Antibody variants against a nuclear transport factor 2 family protein

The target was a nuclear transport factor 2 family protein from Alphaproteobacteria. Its site combined a helix rich in charged residues with a largely hydrophobic patch formed by neighbouring strands, loops and helices.

Target sequence: MSNTDPLPALTTLLRNSLGDLLDPADSFPEMCAEDVVFEAPYAPAGSNFLKGRTAVADYLPVVREHYDIQELVETALYRTTDPEVVILEFETRNSTGRKTGLPYDQRYINVIRVRNGKIVDYRDYWNPVVALSAVGGTDGMPDAVKGRTA

Starting antibody Fv: VH: QVQLQQSGPRLVRPSQTLSLTCAISGDSVSKNGRNWSWIRQSPSRGLEWLGRTTLLFLWIDDYAVSVKSRITVNPDTSRNQFTLQLNSVTPEDTALYYCARRSSTPGRDGFAFDYWGQGTLVTVSS VL: QSALTQPASVSGSPGQSITISCTGTSSDIGKNDYVSWYQQHPDKAPKVLLYEVSKRPSGVSSRFSGSKSGNTASLTISGLQAEDQADYHCSSYVYGVPYVFGGGTKLTVL

A model of the two together, with the target as the first chain:
Amino acid sequence: MSNTDPLPALTTLLRNSLGDLLDPADSFPEMCAEDVVFEAPYAPAGSNFLKGRTAVADYLPVVREHYDIQELVETALYRTTDPEVVILEFETRNSTGRKTGLPYDQRYINVIRVRNGKIVDYRDYWNPVVALSAVGGTDGMPDAVKGRTA
Amino acid sequence: QVQLQQSGPRLVRPSQTLSLTCAISGDSVSKNGRNWSWIRQSPSRGLEWLGRTTLLFLWIDDYAVSVKSRITVNPDTSRNQFTLQLNSVTPEDTALYYCARRSSTPGRDGFAFDYWGQGTLVTVSS
Amino acid sequence: QSALTQPASVSGSPGQSITISCTGTSSDIGKNDYVSWYQQHPDKAPKVLLYEVSKRPSGVSSRFSGSKSGNTASLTISGLQAEDQADYHCSSYVYGVPYVFGGGTKLTVL
């Protein structure tokens, strides 16, 4: 894996699935436009948005801190009637919560808008119960569901 | 310019809860990817990381094993601060307590604690 | 939780170079680049001197340098000055492992 790529499984998935839609890039932040909008609509806390490539770049190492994502495998790719928009279904393989060792068996749907070889919008649907369970779901109600901080 | 300003009591009795607050200016406690930590220092143990809170579309907390059963670190987004609560303190919890920010960007700051509060010396005694 | 081993104290005269060691494991130090050094003057919070073994933040003198060999990271202070008298801490971060500090080294400038 690259020294500078905190989430190489995602980089590999997107290169393979989006192919020629993307300019060559060595990481997900590099695939993004400077003014990209990243959204997690089912995020249980905080803002659902990361605005700008820098915010995306700051986010990915934290994902790596908590999730050991070994593989991301495409399960479906849909070209929409809008030539800029692709819908990608994929899932984790052999992945765990990094600190817990618990399975992280997540299924994703991403709605991705690509313009001029760069991702300009990235909508990232995932199951928050699965994400919470991997980081502490066997220890009772995890602090991650403290709605008081959102 | 990021600044961390601590407040809280300097004397706590054994068996009570130590509570400290770290107010943030120049940054946001609720920015995805920020690590907000508490670290303490004593002559016998040196610097000791206690725990942190991090927002990653969900709040994730992480605590040192030695205090895990007694510690809570809470963000407060409305006041842009985070707090330490350490339950059931004993004289062994007497220490200089710091809040600190750790960045998450490799190559730019290498997971170093780049901003620290001024420190609060907390004494636990009868 | 792993501890990083530092000498308790080192000393040097003005103008000399001194080196402070920080020894851990292969996972803490040897195969890990997230090793940092902090300077702490009396009654002050620690201040980062080096990150990722040898990188200096803006405003840190080039007299401070870092390296590692095997499972030992080293902080070298060249051209030692009176104001370098302080405590020095190393630290290590490994993904998914609690953050750990060395025991600290008191530098005395004679």

All structures and binding effects were computed, and none was checked by experiment. Antibody residues carry H: or L: for the heavy or light chain and are numbered sequentially along each; target residues have no prefix. Each candidate was made from the template, the best design up to that point.

The first candidate changed H:serine 103 to methionine, at a CDR-H3 position with no persistent target contact. Predicted affinity decreased sharply. The complex could not be modelled reliably, leaving the cause unclear.

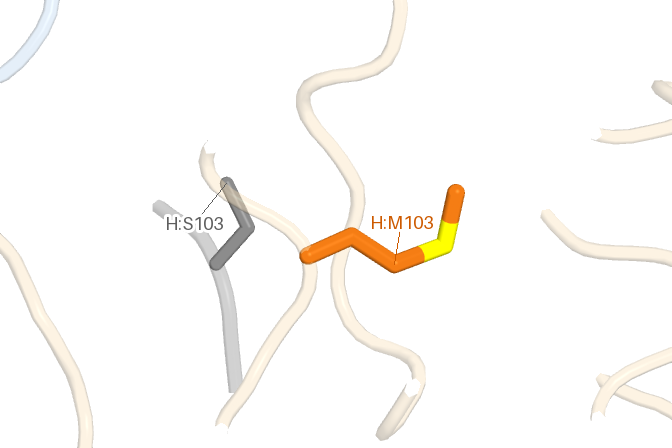
H:serine 103 to methionine on the template's pose, with old side chains gray, new ones orange and target residues blue (none close enough here). Throughout, dashed lines are the polar contacts of just the one model drawn; some don't hold up in repeat predictions, and the text doesn't count them.

Next came L:tyrosine 93 to phenylalanine in CDR-L3, where the tyrosine lay against Glu65 and hydrogen-bonded to it. Predicted binding improved, and this became the template. The ring still rested on Glu65, so the hydroxyl's bond may not have repaid the cost of burying it.

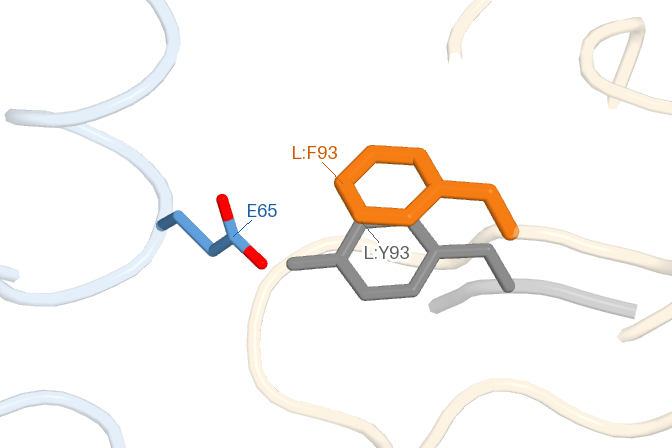
L:tyrosine 93 to phenylalanine, beside Glu65.

H:tryptophan 59 to lysine was paired with H:serine 104 to arginine. The tryptophan had touched Ala45, and the serine had hydrogen-bonded to the Asp58 backbone. The pair was predicted to destabilize the complex. Arginine reached Val62, but lysine only grazed Ala45 and Leu132, and neighbouring CDR-H2 contacts shifted. Losing either the aromatic packing or the hydrogen bond could have been responsible.

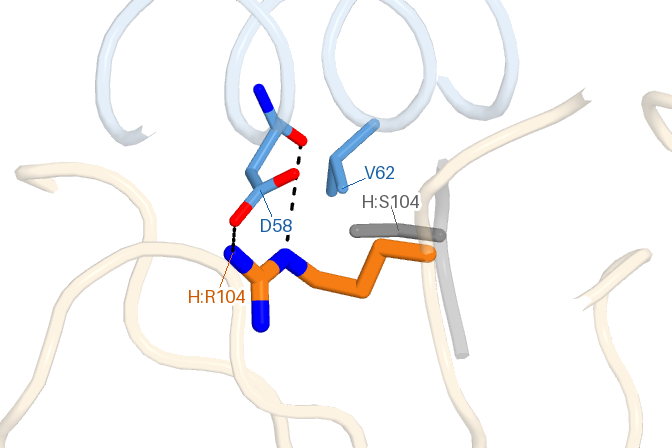
H:serine 104 to arginine, with Asp58 and Val62.

Another candidate combined H:phenylalanine 57 to methionine, L:phenylalanine 93 to threonine and L:tyrosine 95 to tryptophan. H:Phe57, in CDR-H2, occupied a pocket including Phe38, Leu50, Tyr59 and Trp126. Both light-chain rings touched Glu65, and L:Tyr95 also met Pro61 and Arg64. Predicted binding was greatly reduced. No dependable pose emerged, perhaps because three aromatic contacts were disturbed at once.

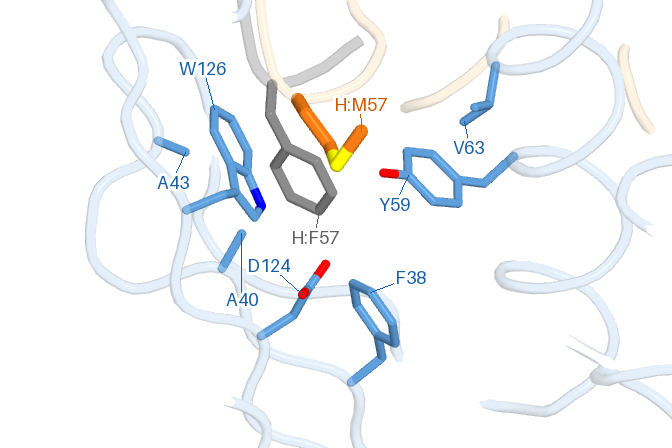
H:phenylalanine 57 to methionine on the template's pose, among Phe38, Tyr59 and Trp126.

H:serine 103 to methionine was then tried on the template carrying L:Phe93, where the serine still lacked a steady partner. Predicted binding was essentially unchanged, and the template stayed. Methionine found no partner either, and the contacts did not explain why the two backgrounds responded so differently.

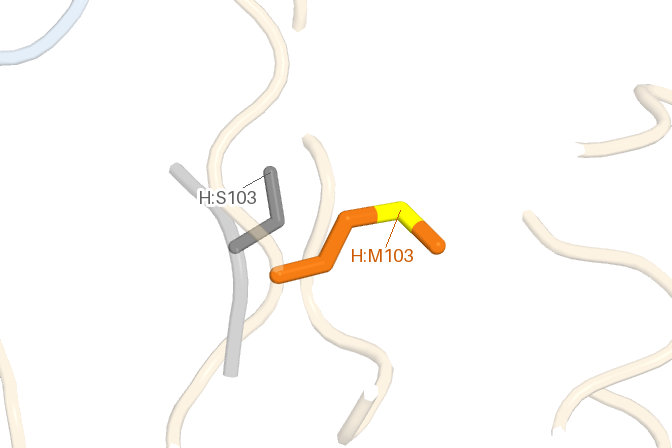
H:serine 103 to methionine, with no target residue close enough to draw.

H:phenylalanine 57 to isoleucine came with H:arginine 102 to tyrosine, replacing the pocket ring and a CDR-H3 salt bridge to Glu65. This was predicted to be severely damaging. The pose was uncertain, but a shorter, branched side chain would probably underfill the pocket, and tyrosine cannot supply arginine's charge.

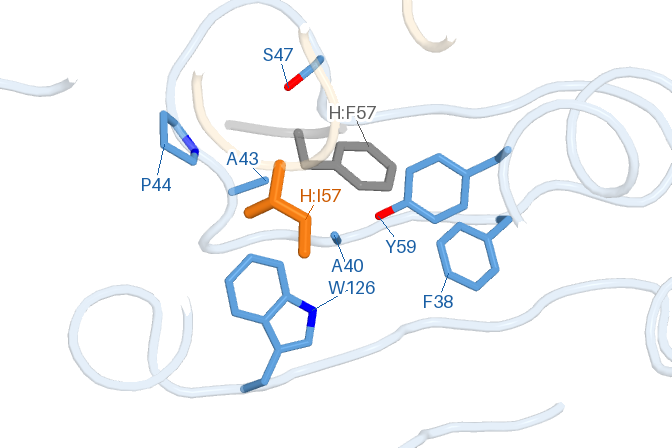
H:phenylalanine 57 to isoleucine, with Phe38, Tyr59 and Trp126.

H:phenylalanine 57 to leucine and H:arginine 102 to histidine altered the same contacts, joined by H:proline 106 to valine, whose ring had touched Pro61. Predicted affinity fell steeply. Without a trustworthy pose, the effects of pocket fit, charge and loop rigidity could not be separated.

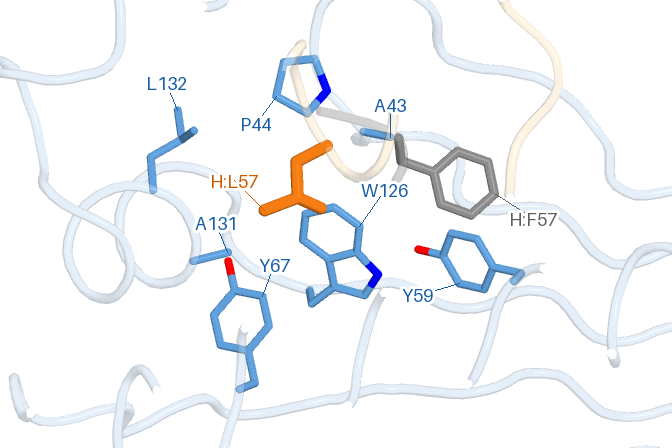
H:phenylalanine 57 to leucine, with Tyr59, Tyr67 and Trp126.

L:glycine 96 to arginine added a side chain where CDR-L3 skimmed Glu65, Arg98 and Lys99. It was predicted to destabilize the complex strongly. The arginine only brushed Arg98, while H:Ser104 lost its bond to Asp58 and H:Phe111 left Pro61. A bulky cation probably sat poorly beside two basic target residues.

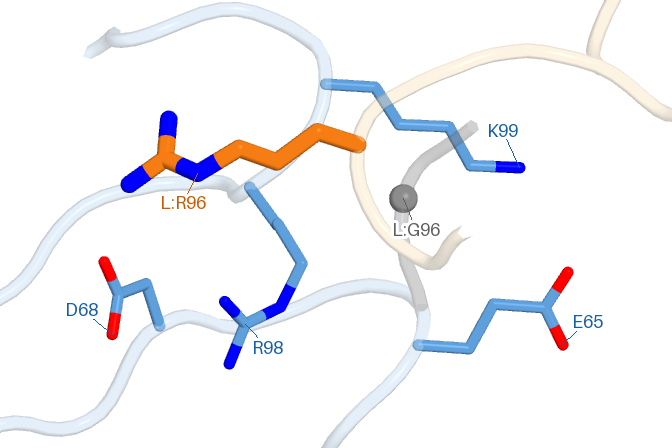
L:glycine 96 to arginine, near Glu65, Asp68, Arg98 and Lys99.

The next candidate carried H:leucine 55 to valine, H:isoleucine 60 to proline and H:serine 104 to glycine. These had contacted Ala45, His66 and the Asp58 backbone, respectively. Predicted binding was much reduced, and no reliable arrangement was found. Proline may have distorted CDR-H2, though its effect was not isolated.

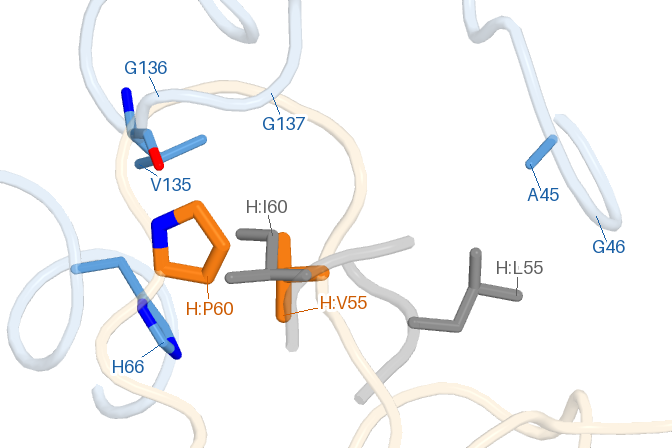
H:isoleucine 60 to proline and H:leucine 55 to valine on the template's pose, near Ala45, His66 and Val135.

H:arginine 52 to tyrosine, H:phenylalanine 111 to threonine and L:tyrosine 95 to glutamate followed. The arginine had formed a salt bridge with Glu65 and a hydrogen bond with His66, but lay near the like-charged Lys99. Both rings had touched Pro61, and L:Tyr95 also Arg64 and Glu65. Predicted affinity increased, and all three mutations were carried forward. H:Tyr52 hydrogen-bonded to His66 and leaned on it, L:Glu95 formed a salt bridge with Arg64, and H:Thr111 made no lasting contact. Better charge matching plausibly outweighed the lost packing, although no single mutation could be credited.

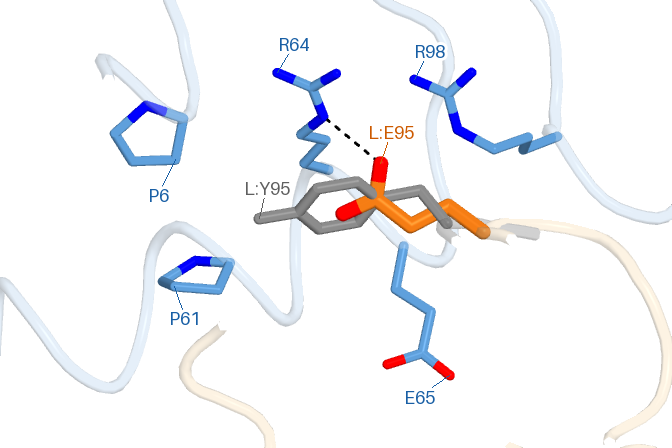
L:tyrosine 95 to glutamate, with Pro61, Arg64, Glu65 and Arg98.

In CDR-H1, H:asparagine 35 to leucine replaced a residue that only just reached Glu65. The mutation was predicted to be advantageous and entered the template. Leucine lightly touched Val62, Glu65 and His66, and H:Phe57 gained Phe49, while CDR-H2 lost packing around Ala45. Such light contacts explained little; leucine may instead have helped seat the loops.

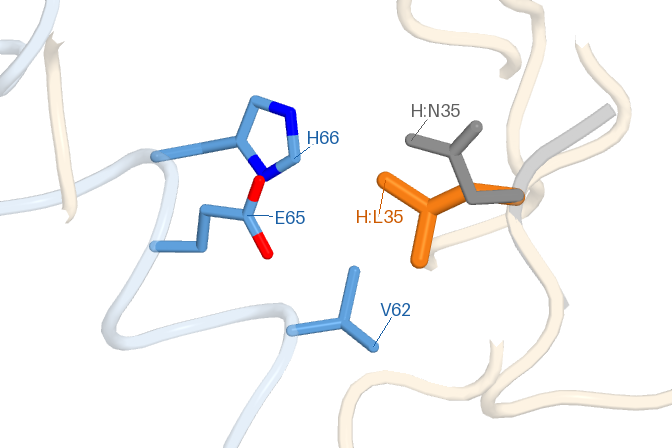
H:asparagine 35 to leucine, near Val62, Glu65 and His66.

H:arginine 34 to tyrosine was combined with H:leucine 58 to isoleucine. The arginine had paired with Asp58, and the leucine had lain against Pro44, Trp126 and Leu132. The pair was predicted to be tolerated, without a gain, and was not kept. Tyrosine scarcely reached Asp58, while isoleucine added Ala131, so extra packing may have offset the lost salt bridge.

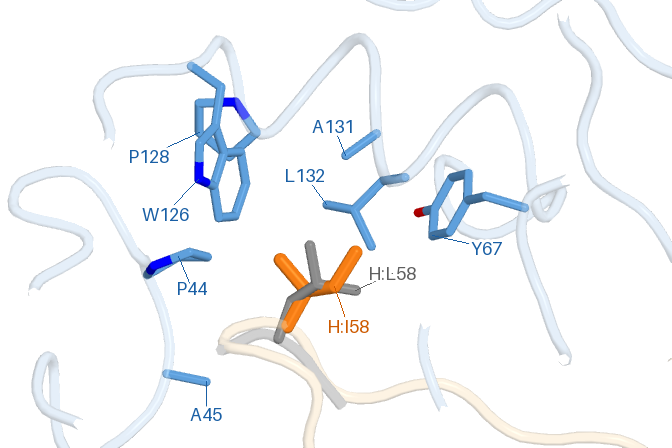
H:leucine 58 to isoleucine, with Pro44, Trp126, Ala131 and Leu132.

H:phenylalanine 57 to tyrosine arrived with L:tyrosine 34 to leucine and L:phenylalanine 93 to lysine. The old residues had, respectively, filled the pocket, hydrogen-bonded to Asn3 and rested on Glu65. Predicted affinity decreased greatly, with no credible pose. Burying a hydroxyl in the pocket may have been costly, but either light-chain mutation could have contributed.

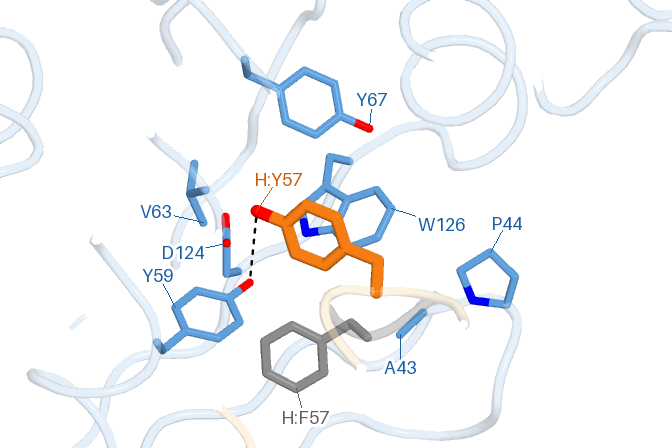
H:phenylalanine 57 to tyrosine, with Tyr59, Asp124 and Trp126.

L:glycine 96 to proline revisited the position bordering Glu65, Arg98 and Lys99. Predicted binding was reduced. Proline only grazed Lys99, and L:Glu95 lost its packing against Arg64. Together with the arginine result, this suggested that the loop needed glycine's small size or backbone freedom.

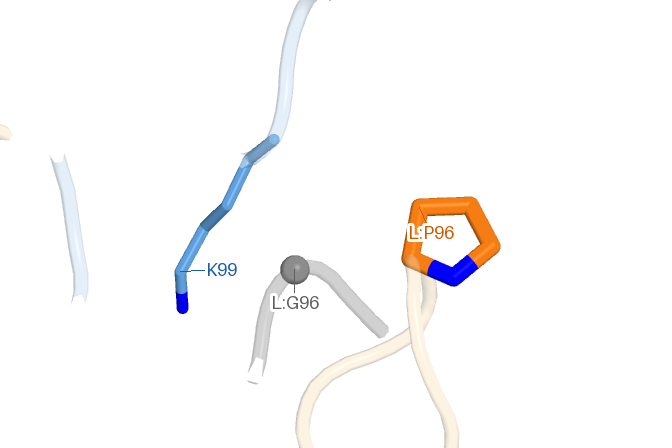
L:glycine 96 to proline near Lys99, with the template laid onto the new pose.

H:serine 104 to phenylalanine enlarged a residue that by then lay against Pro61 and Val62. Predicted affinity stayed about level, and the template was retained. The ring touched only Pro61, so its bulk apparently added little, despite new contacts elsewhere.

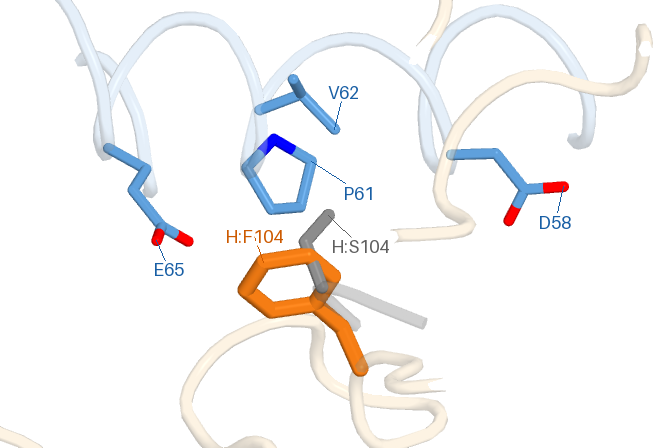
H:serine 104 to phenylalanine, with Asp58, Pro61, Val62 and Glu65.

H:leucine 58 to phenylalanine was paired with H:serine 104 to asparagine. The leucine had contacted Pro44, Trp126 and Leu132, and the serine Pro61 and Val62. The pair was predicted to stabilize the complex and was kept. H:Phe58 retained the leucine's partners and added Tyr67 and Ala131, while H:Asn104 stayed on Pro61 and hydrogen-bonded to Glu65. Fuller hydrophobic coverage, the new bond or both could account for the gain.

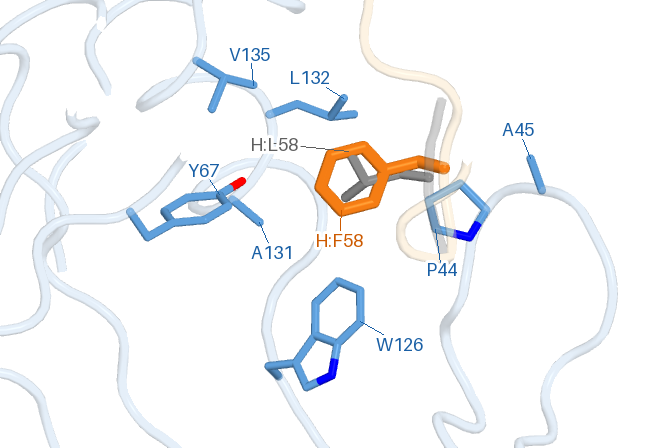
H:leucine 58 to phenylalanine, with Pro44, Tyr67, Trp126, Ala131 and Leu132.

That candidate was the best overall, with predicted binding far better than the starting design's. It carried H:Leu35, H:Tyr52, H:Phe58, H:Asn104, H:Thr111, L:Phe93 and L:Glu95.

Final sequence: VH: QVQLQQSGPRLVRPSQTLSLTCAISGDSVSKNGRLWSWIRQSPSRGLEWLGYTTLLFFWIDDYAVSVKSRITVNPDTSRNQFTLQLNSVTPEDTALYYCARRSNTPGRDGTAFDYWGQGTLVTVSS VL: QSALTQPASVSGSPGQSITISCTGTSSDIGKNDYVSWYQQHPDKAPKVLLYEVSKRPSGVSSRFSGSKSGNTASLTISGLQAEDQADYHCSSFVEGVPYVFGGGTKLTVL

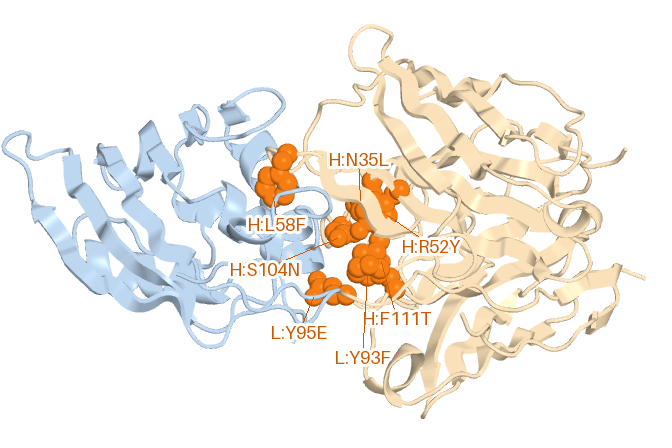
The final complex, with the target pale blue, the antibody pale orange and side chains differing from the start as orange spheres.

Against this target, the predictions favored a hydrophobic CDR-H2, with H:Leu56 on Tyr59, Val62 and Val63, H:Phe57 in the pocket, and H:Phe58 reaching Tyr67, Trp126 and Leu132. Around it they favored matched charges: H:Arg34 and H:Arg108 at Asp58, H:Arg102 at Glu65, L:Glu95 at Arg64 and H:Asp62 at Lys99. Neutral hydrogen-bonding side chains at H:52 and H:104 belonged to favorable combinations, and nonpolar H:Leu35 and L:Phe93 each increased predicted affinity alone. The predictions argued against replacing L:Gly96. They also disfavored every candidate that replaced H:Phe57 or H:Arg102 or put proline at H:60, although those mutations were only ever tested alongside others.